Student: The target is a DUF1934 domain-containing protein from Candidatus Egerieicola: MKQTGQDVSICIRTQTLVDGEEENTELYTQGRYYEKNGSWYITYEETETTGYQGCRTTLRAQDHQVSLIRQGDYRSRLVVEENQRNIGYYATPVGELMIGVSAKEVVNRLTPFGGTLEFAYALDLNASLLSDNRITIEVSLPEIDTQVNLQTGERTE

The starting minibinder is: MSRRERAFRALGEKLDRLFREAVREAGEGSASPEERKAFLKFKLAVYYLLSDVTKSPPPESIIKEVLEQ

This is the structural model for those sequences.
Amino acid sequence: MKQTGQDVSICIRTQTLVDGEEENTELYTQGRYYEKNGSWYITYEETETTGYQGCRTTLRAQDHQVSLIRQGDYRSRLVVEENQRNIGYYATPVGELMIGVSAKEVVNRLTPFGGTLEFAYALDLNASLLSDNRITIEVSLPEIDTQVNLQTGERTE
Amino acid sequence: MSRRERAFRALGEKLDRLFREAVREAGEGSASPEERKAFLKFKLAVYYLLSDVTKSPPPESIIKEVLEQ
Repeated sequence: MKQTGQDVSICIRTQTLVDGEEENTELYTQGRYYEKNGSWYITYEETETTGYQGCRTTLRAQDHQVSLIRQGDYRSRLVVEENQRNIGYYATPVGELMIGVSAKEVVNRLTPFGGTLEFAYALDLNASLLSDNRITIEVSLPEIDTQVNLQTGERTE
Repeated sequence: MSRRERAFRALGEKLDRLFREAVREAGEGSASPEERKAFLKFKLAVYYLLSDVTKSPPPESIIKEVLEQ
């Protein structure tokens, strides 16, 4: 079976606020990037870093909505839809959660040449706030030709 | 204590308060052993969620504290 799309580098930056405590992280990974029926798809394999090794995560990006879908042993589906609260299913190794996802913003700047996807949302359990989150996904295509460093003819900008 | 540990602990303490309130509203003097065990599993699941959102493993000290309760 042929893989869909193209290989890309993915940088995931998170800003999370939990009861006044702020955490910022970056994760670099590799994945696939493609367009289907007017939506962009970013897919990558989970590693042990997140505790979901062996699962595959796909982000389906539209203008005002992002669906976060996980396949494998621990399945989930969360929908980040601007100005809406959606209930999502979220599996973990120790049990399943039904999570409220209240989207504040989706900024989709994905193009055939890569780009950025940013979305902000609050997570809740029965309307009790868990965290406020802002996620930035940067998709980069390979730049092999622009990285050539000739002897005295260094690559040009 | 690291910033990440503080965030996880803050969330855990919020869940603890919500659990105590729920037990009180049900007219119980204290949680049963079964209720406490179910709550601790739920707390761990929430920690997995926070770990996933932040793309970083949960602090081992925080997980150990829950498992030792």

Tutor: Every structure and outcome here is predicted by computation rather than measured.

Student: The first mutant is F42->L/L50->I, in the binder's second helix. F42 rests on the target's L97 and L125, and L50 on its V18. What happens?

Tutor: It outperforms the starting design in silico and becomes the template, our running best. L42 keeps L125, while I50 only grazes the target's V18, L130 and S131. Both sites stay hydrophobic, but these contacts don't explain the gain.

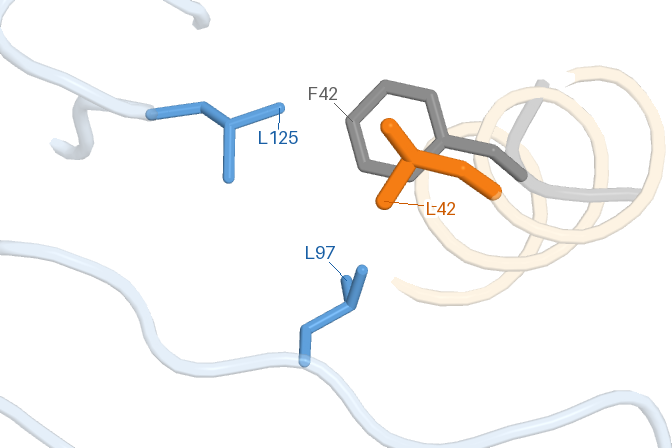
F42->L beside L97 and L125, with the old side chain gray, the new one orange and target residues blue. Each close-up shows one of several predicted models, with close polar atoms joined by dashes; a bond that most other predictions lack is treated as absent in the text.

Student: Next is D52->E/K55->R. D52, in helix two, salt-bridges the target's R70, hydrogen-bonds to Y90, touches Y52 and lies near E46. K55, in the following loop, touches the target's L27 near R70.

Tutor: Predicted binding is greatly reduced. E52 keeps the salt bridge but loses the Y90 hydrogen bond; R55 bonds with the target's Y44 and E46. Aspartate's shorter reach may matter, though either replacement could be responsible.

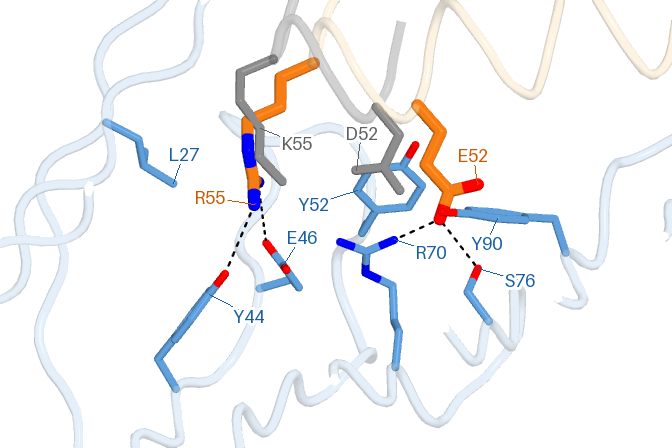
D52->E/K55->R with target Y44, E46, R70 and Y90.

Student: And L18->V/I50->M? L18, in helix one, brushes the target's S128, and I50 skims its V18, L130 and S131.

Tutor: This scores below the template. The new valine still brushes S128, and M50 settles against S131. Such modest contact changes leave the cause unclear.

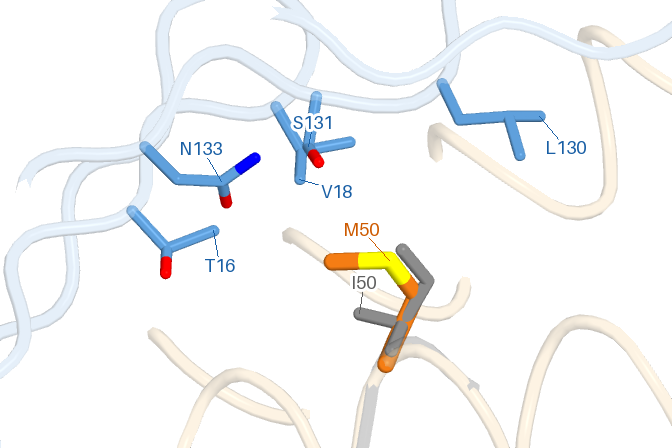
I50->M near target V18, L130 and S131.

Student: What about D52->N/V53->I? D52 has its R70 salt bridge, and neighboring V53 meets the target's N133.

Tutor: It underperforms in silico. N52 hydrogen-bonds to R70 and Y90, and I53 adds the target's L123. Losing the charge that complements R70 is a plausible cost.

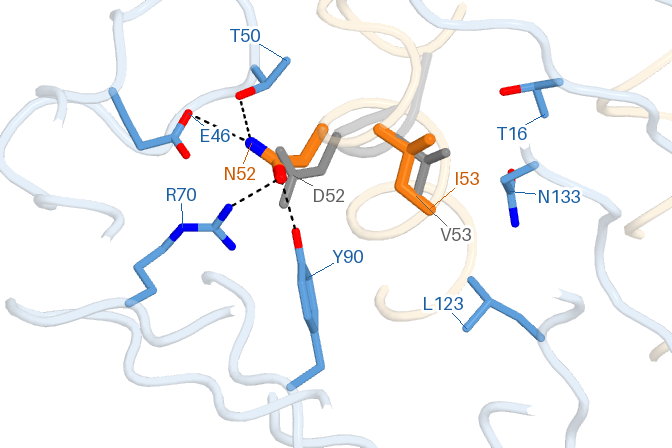
D52->N/V53->I with target R70, Y90, L123 and N133.

Student: Then Y48->D/D52->K. Y48, in helix two, covers the target's T92, P93 and V94, while D52 pairs with R70.

Tutor: The mutant scores far below the template. D48 hydrogen-bonds to the target's Y90 but gives up P93 and V94, and K52 cannot salt-bridge another positive residue. Both losses probably count.

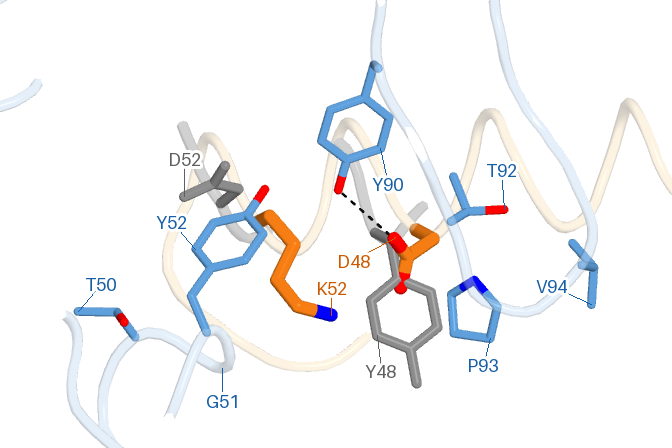
Y48->D/D52->K with target Y90, T92, P93 and V94.

Student: In helix two, L42 leans on the target's L125 and L44 just reaches its V94. How does L42->H/L44->E fare?

Tutor: Predicted binding is reduced. H42 contacts L97 and L125, and E44 lies against V94, but these greasy partners likely suit polar side chains poorly.

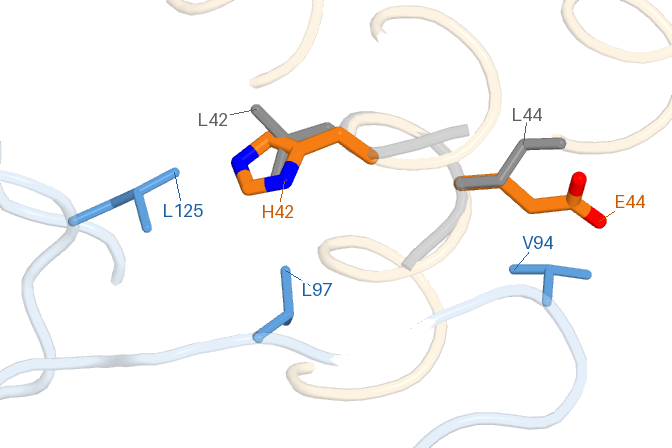
L42->H/L44->E beside target V94, L97 and L125.

Student: Now A7->K/L49->F. A7, in helix one, touches the target's V18 and E21; L49, in helix two, nestles among its Y90, L97, I99 and L123.

Tutor: It underperforms badly in silico. K7 gains a salt bridge to the target's E23. F49 adds the target's L130, which the binder's L11 loses, so the ring may crowd a site that fits leucine.

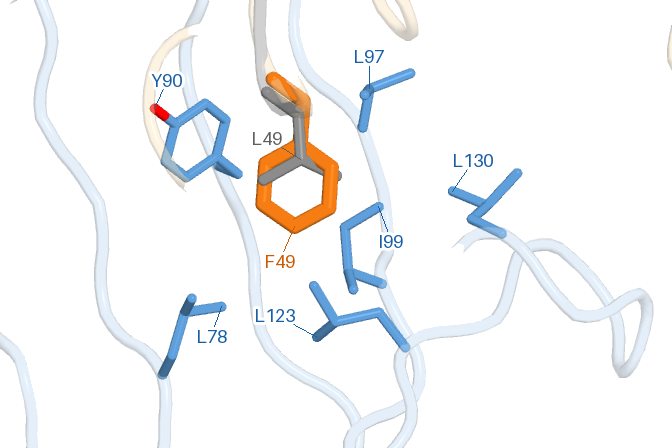
L49->F among target Y90, L97, I99, L123 and L130.

Student: What of L42->V/A45->E? L42 touches the target's L125, and A45, a turn along the helix, its T92 and L97.

Tutor: Predicted binding is sharply reduced, and no reliable binding arrangement emerges. I suspect the cost of burying a charge beside L97, although the shorter V42 may contribute.

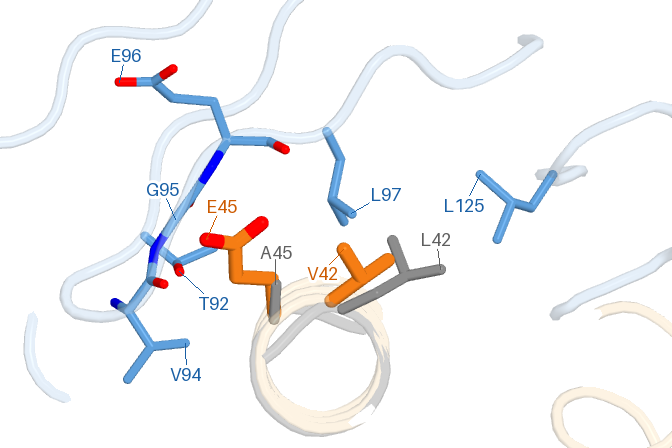
L42->V/A45->E laid onto the template's pose, near target T92, L97 and L125.

Student: And A45->D/T54->S? A45 faces T92 and L97, while T54, ending helix two, touches the target's T16 and makes a backbone hydrogen bond with T25.

Tutor: It scores far below the template, with its placement too uncertain to read contacts. An acid at 45 is again suspect, but serine's missing methyl group could also matter.

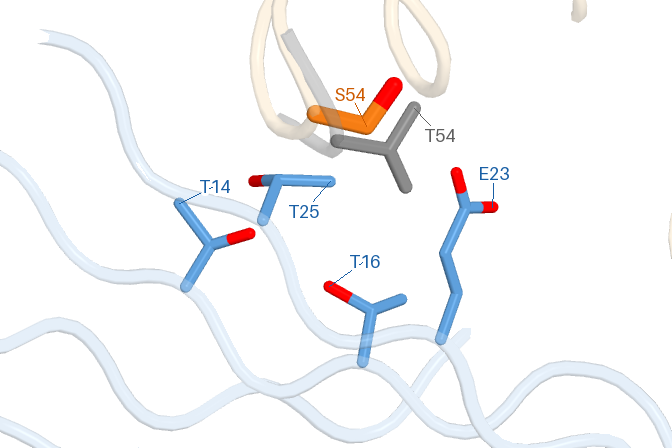
T54->S laid onto the template's pose, near target T16 and T25.

Student: Next, R6->Y/K55->Q. R6, in helix one, salt-bridges the target's E21; K55 lies on L27 near the like-charged R70.

Tutor: Predicted binding is essentially unchanged, so the template stays. Y6 rests against E21, and Q55 hydrogen-bonds to the target's T25 and I12 backbone. Either both charges are dispensable or gains offset losses.

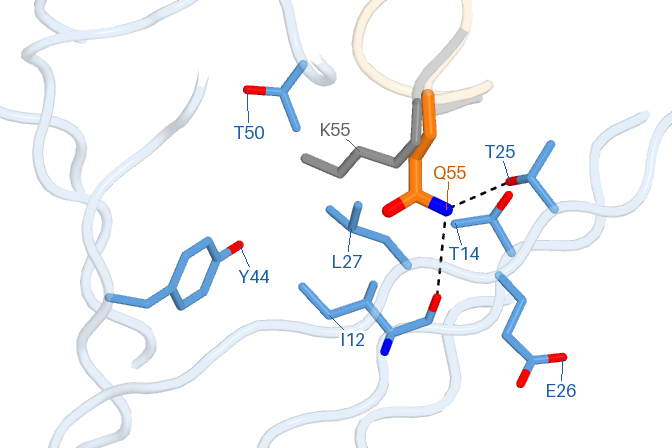
K55->Q with target I12, T14, T25 and L27.

Student: How about L15->V/A45->V? L15, in helix one, lightly contacts the target's L125 and L130, and A45 sits against T92 and L97.

Tutor: This underperforms the template in silico. V15 has no consistent partner. V45 meets the target's V94, G95 and L97, while the binder's V46 and L49 lose L97, suggesting that the extra bulk displaces its neighbors.

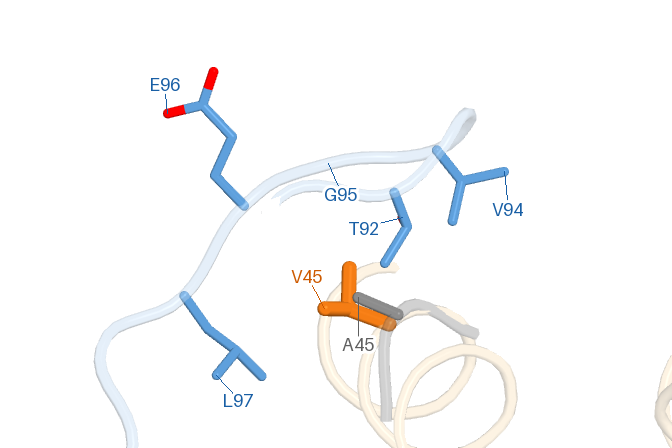
A45->V near target T92, V94, G95 and L97.

Student: Then K41->Y/V53->L, both in helix two. K41 grazes the target's V94, and V53 touches its N133.

Tutor: Predicted binding is reduced. Y41 still only grazes V94, while L53 adds the target's L123 and a backbone hydrogen bond with T14. The contacts offer no clear explanation.

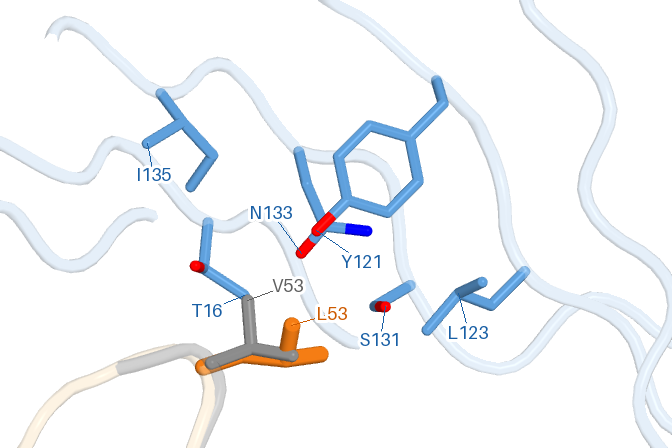
V53->L near target T16, L123 and N133.

Student: What does L44->M/L49->V do? L44 skims the target's V94, and L49 sits among Y90, L97, I99 and L123.

Tutor: It scores below the template. M44 makes firmer contact with V94, but V49 retains only Y90, and the binder's V46 loses L97. Valine seems too short to fill this hydrophobic site.

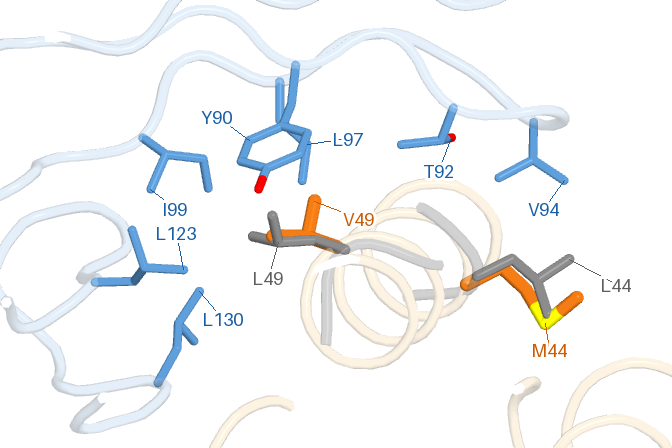
L44->M/L49->V with target Y90, V94, L97, I99 and L123.

Student: Now A7->V/S56->K. A7 touches the target's V18 and E21; S56, in the loop after helix two, brushes its E23, T49 and T50.

Tutor: Predicted binding is improved, and this becomes the template. V7 adds the target's E22, K56 lies against T25, and the binder's K14 and R17 gain salt bridges to the target's D19. Helix one may be better seated, though neither replacement can take sole credit.

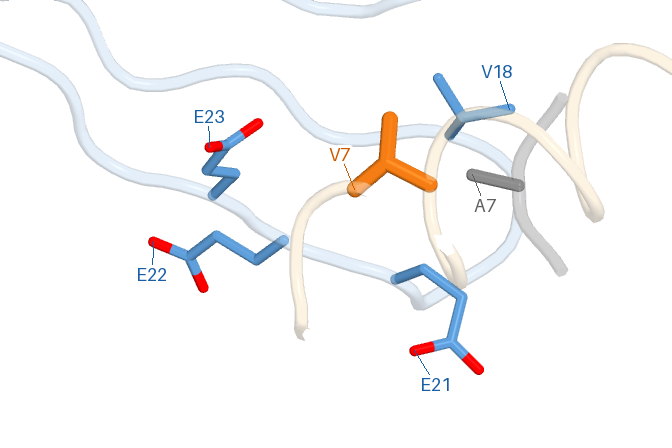
A7->V beside target V18, E21, E22 and E23.

Student: And A45->P/V46->A? Both touch the target's L97, and V46 also meets its L130.

Tutor: The mutant underperforms the new template in silico. P45 contacts the target's V94, G95 and L97, but A46 hardly reaches L97 and loses L130. Proline may strain the helix while alanine leaves a gap.

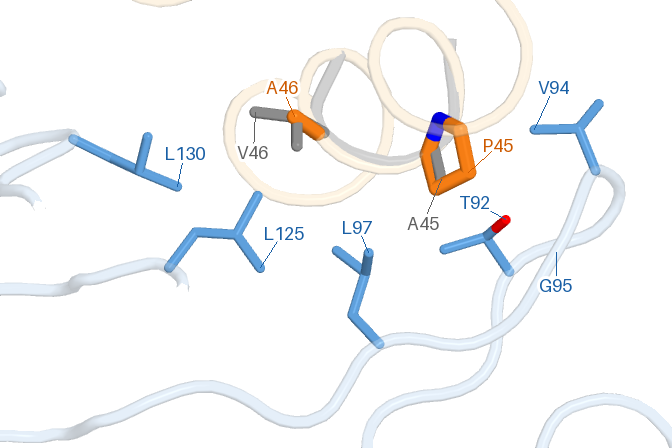
A45->P/V46->A near target V94, G95, L97 and L130.

Student: In helix one, R4 salt-bridges the target's E23, and L11 rests on its V18 and L130. What about R4->D/L11->D?

Tutor: It scores far below the template. D4 has no lasting contact, D11 just skims L130, and the binder's R6 and V7 lose their packing with E21. The acids probably clash electrostatically with this acidic stretch, besides sacrificing leucine's hydrophobic contact.

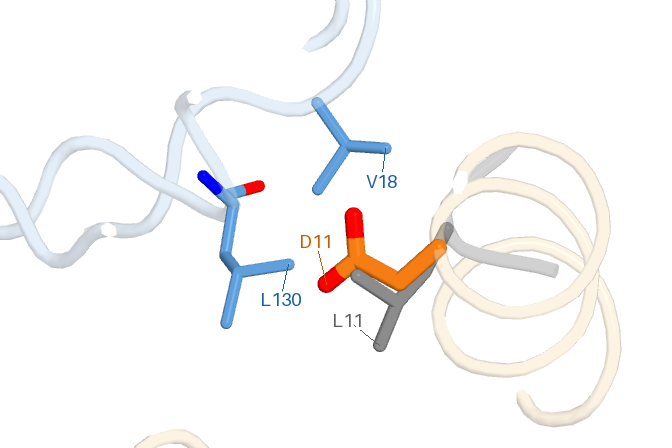
L11->D beside target V18 and L130.

Student: Next is A10->K/K56->Q. A10, in helix one, touches the target's V18 and E21, and K56 its T25.

Tutor: Predicted binding stays about level, and the template is kept. K10 lies against the target's D19 and E21, while Q56 retains T25, so that contact apparently needs no charge.

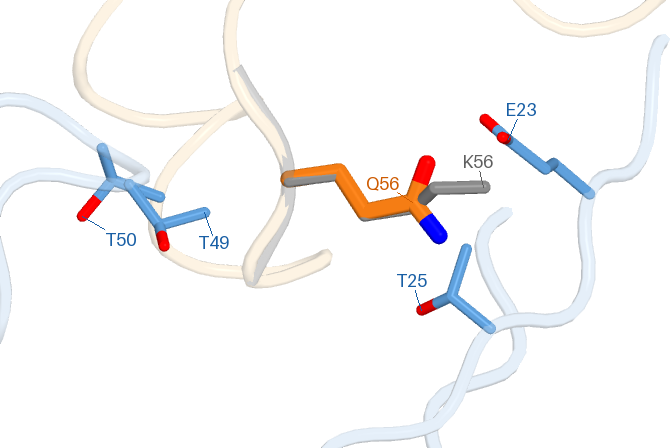
K56->Q near target E23, T25, T49 and T50.

Student: What about Y48->M/V53->M? Y48 covers the target's T92, P93 and V94, and V53 meets N133.

Tutor: It scores about the same as the template, which stays. M48 keeps T92 and P93 and trades V94 for the target's Y52. M53 loosely contacts target residues including L78, Y121 and L123. Flexible methionine may adapt to both sites.

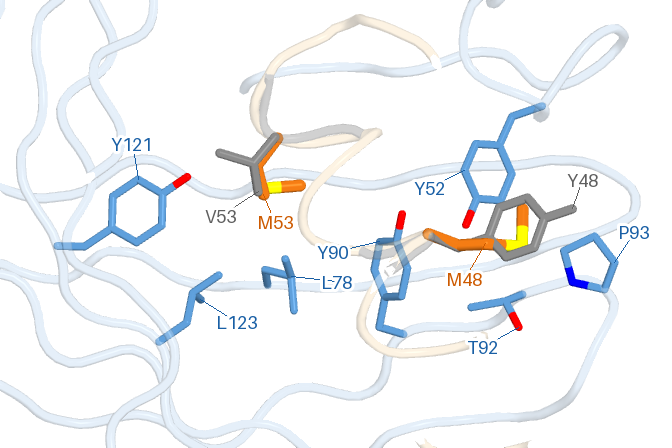
Y48->M/V53->M with target Y52, L78, T92, P93 and L123.

Student: Which design comes out best?

Tutor: The template carrying A7->V/F42->L/L50->I/S56->K, which scores far above the start and has a confidently predicted interface: MSRRERVFRALGEKLDRLFREAVREAGEGSASPEERKAFLKLKLAVYYLISDVTKKPPPESIIKEVLEQ

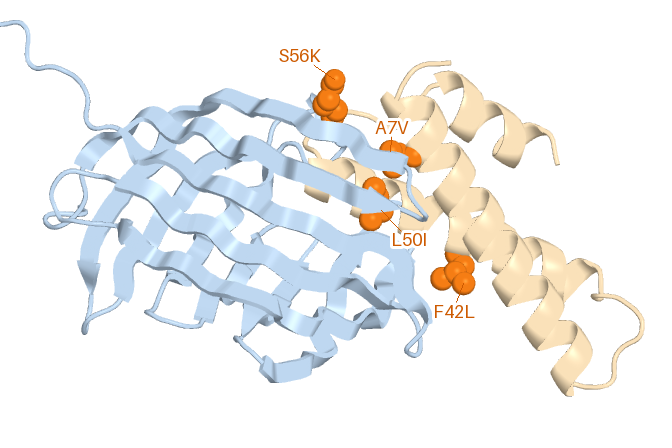
The final complex, with the target pale blue, the binder pale orange and the changed side chains as orange spheres.

Student: So what does this target want from a binder?

Tutor: Replacements came in pairs, so individual preferences are inferences. The predictions favor a closely fitted hydrophobic face on helix two: leucine at 49 among the target's Y90, L97, I99 and L123, small alanine at 45, and L42 and V46 against its L125 and L130. Position 48 suits a large, uncharged side chain, and 52 an aspartate pairing with the target's R70 and Y90.

On helix one, they favor V7 and L11 over the target's V18, with basic residues at 4, 14 and 17 facing its E23 and D19. Positions 6, 10, 55 and 56 look more tolerant. The predictions argue against acids at 4, 11, 45 and 48, extra bulk or proline at 45, resizing L49, and removing or reversing the charge at 52.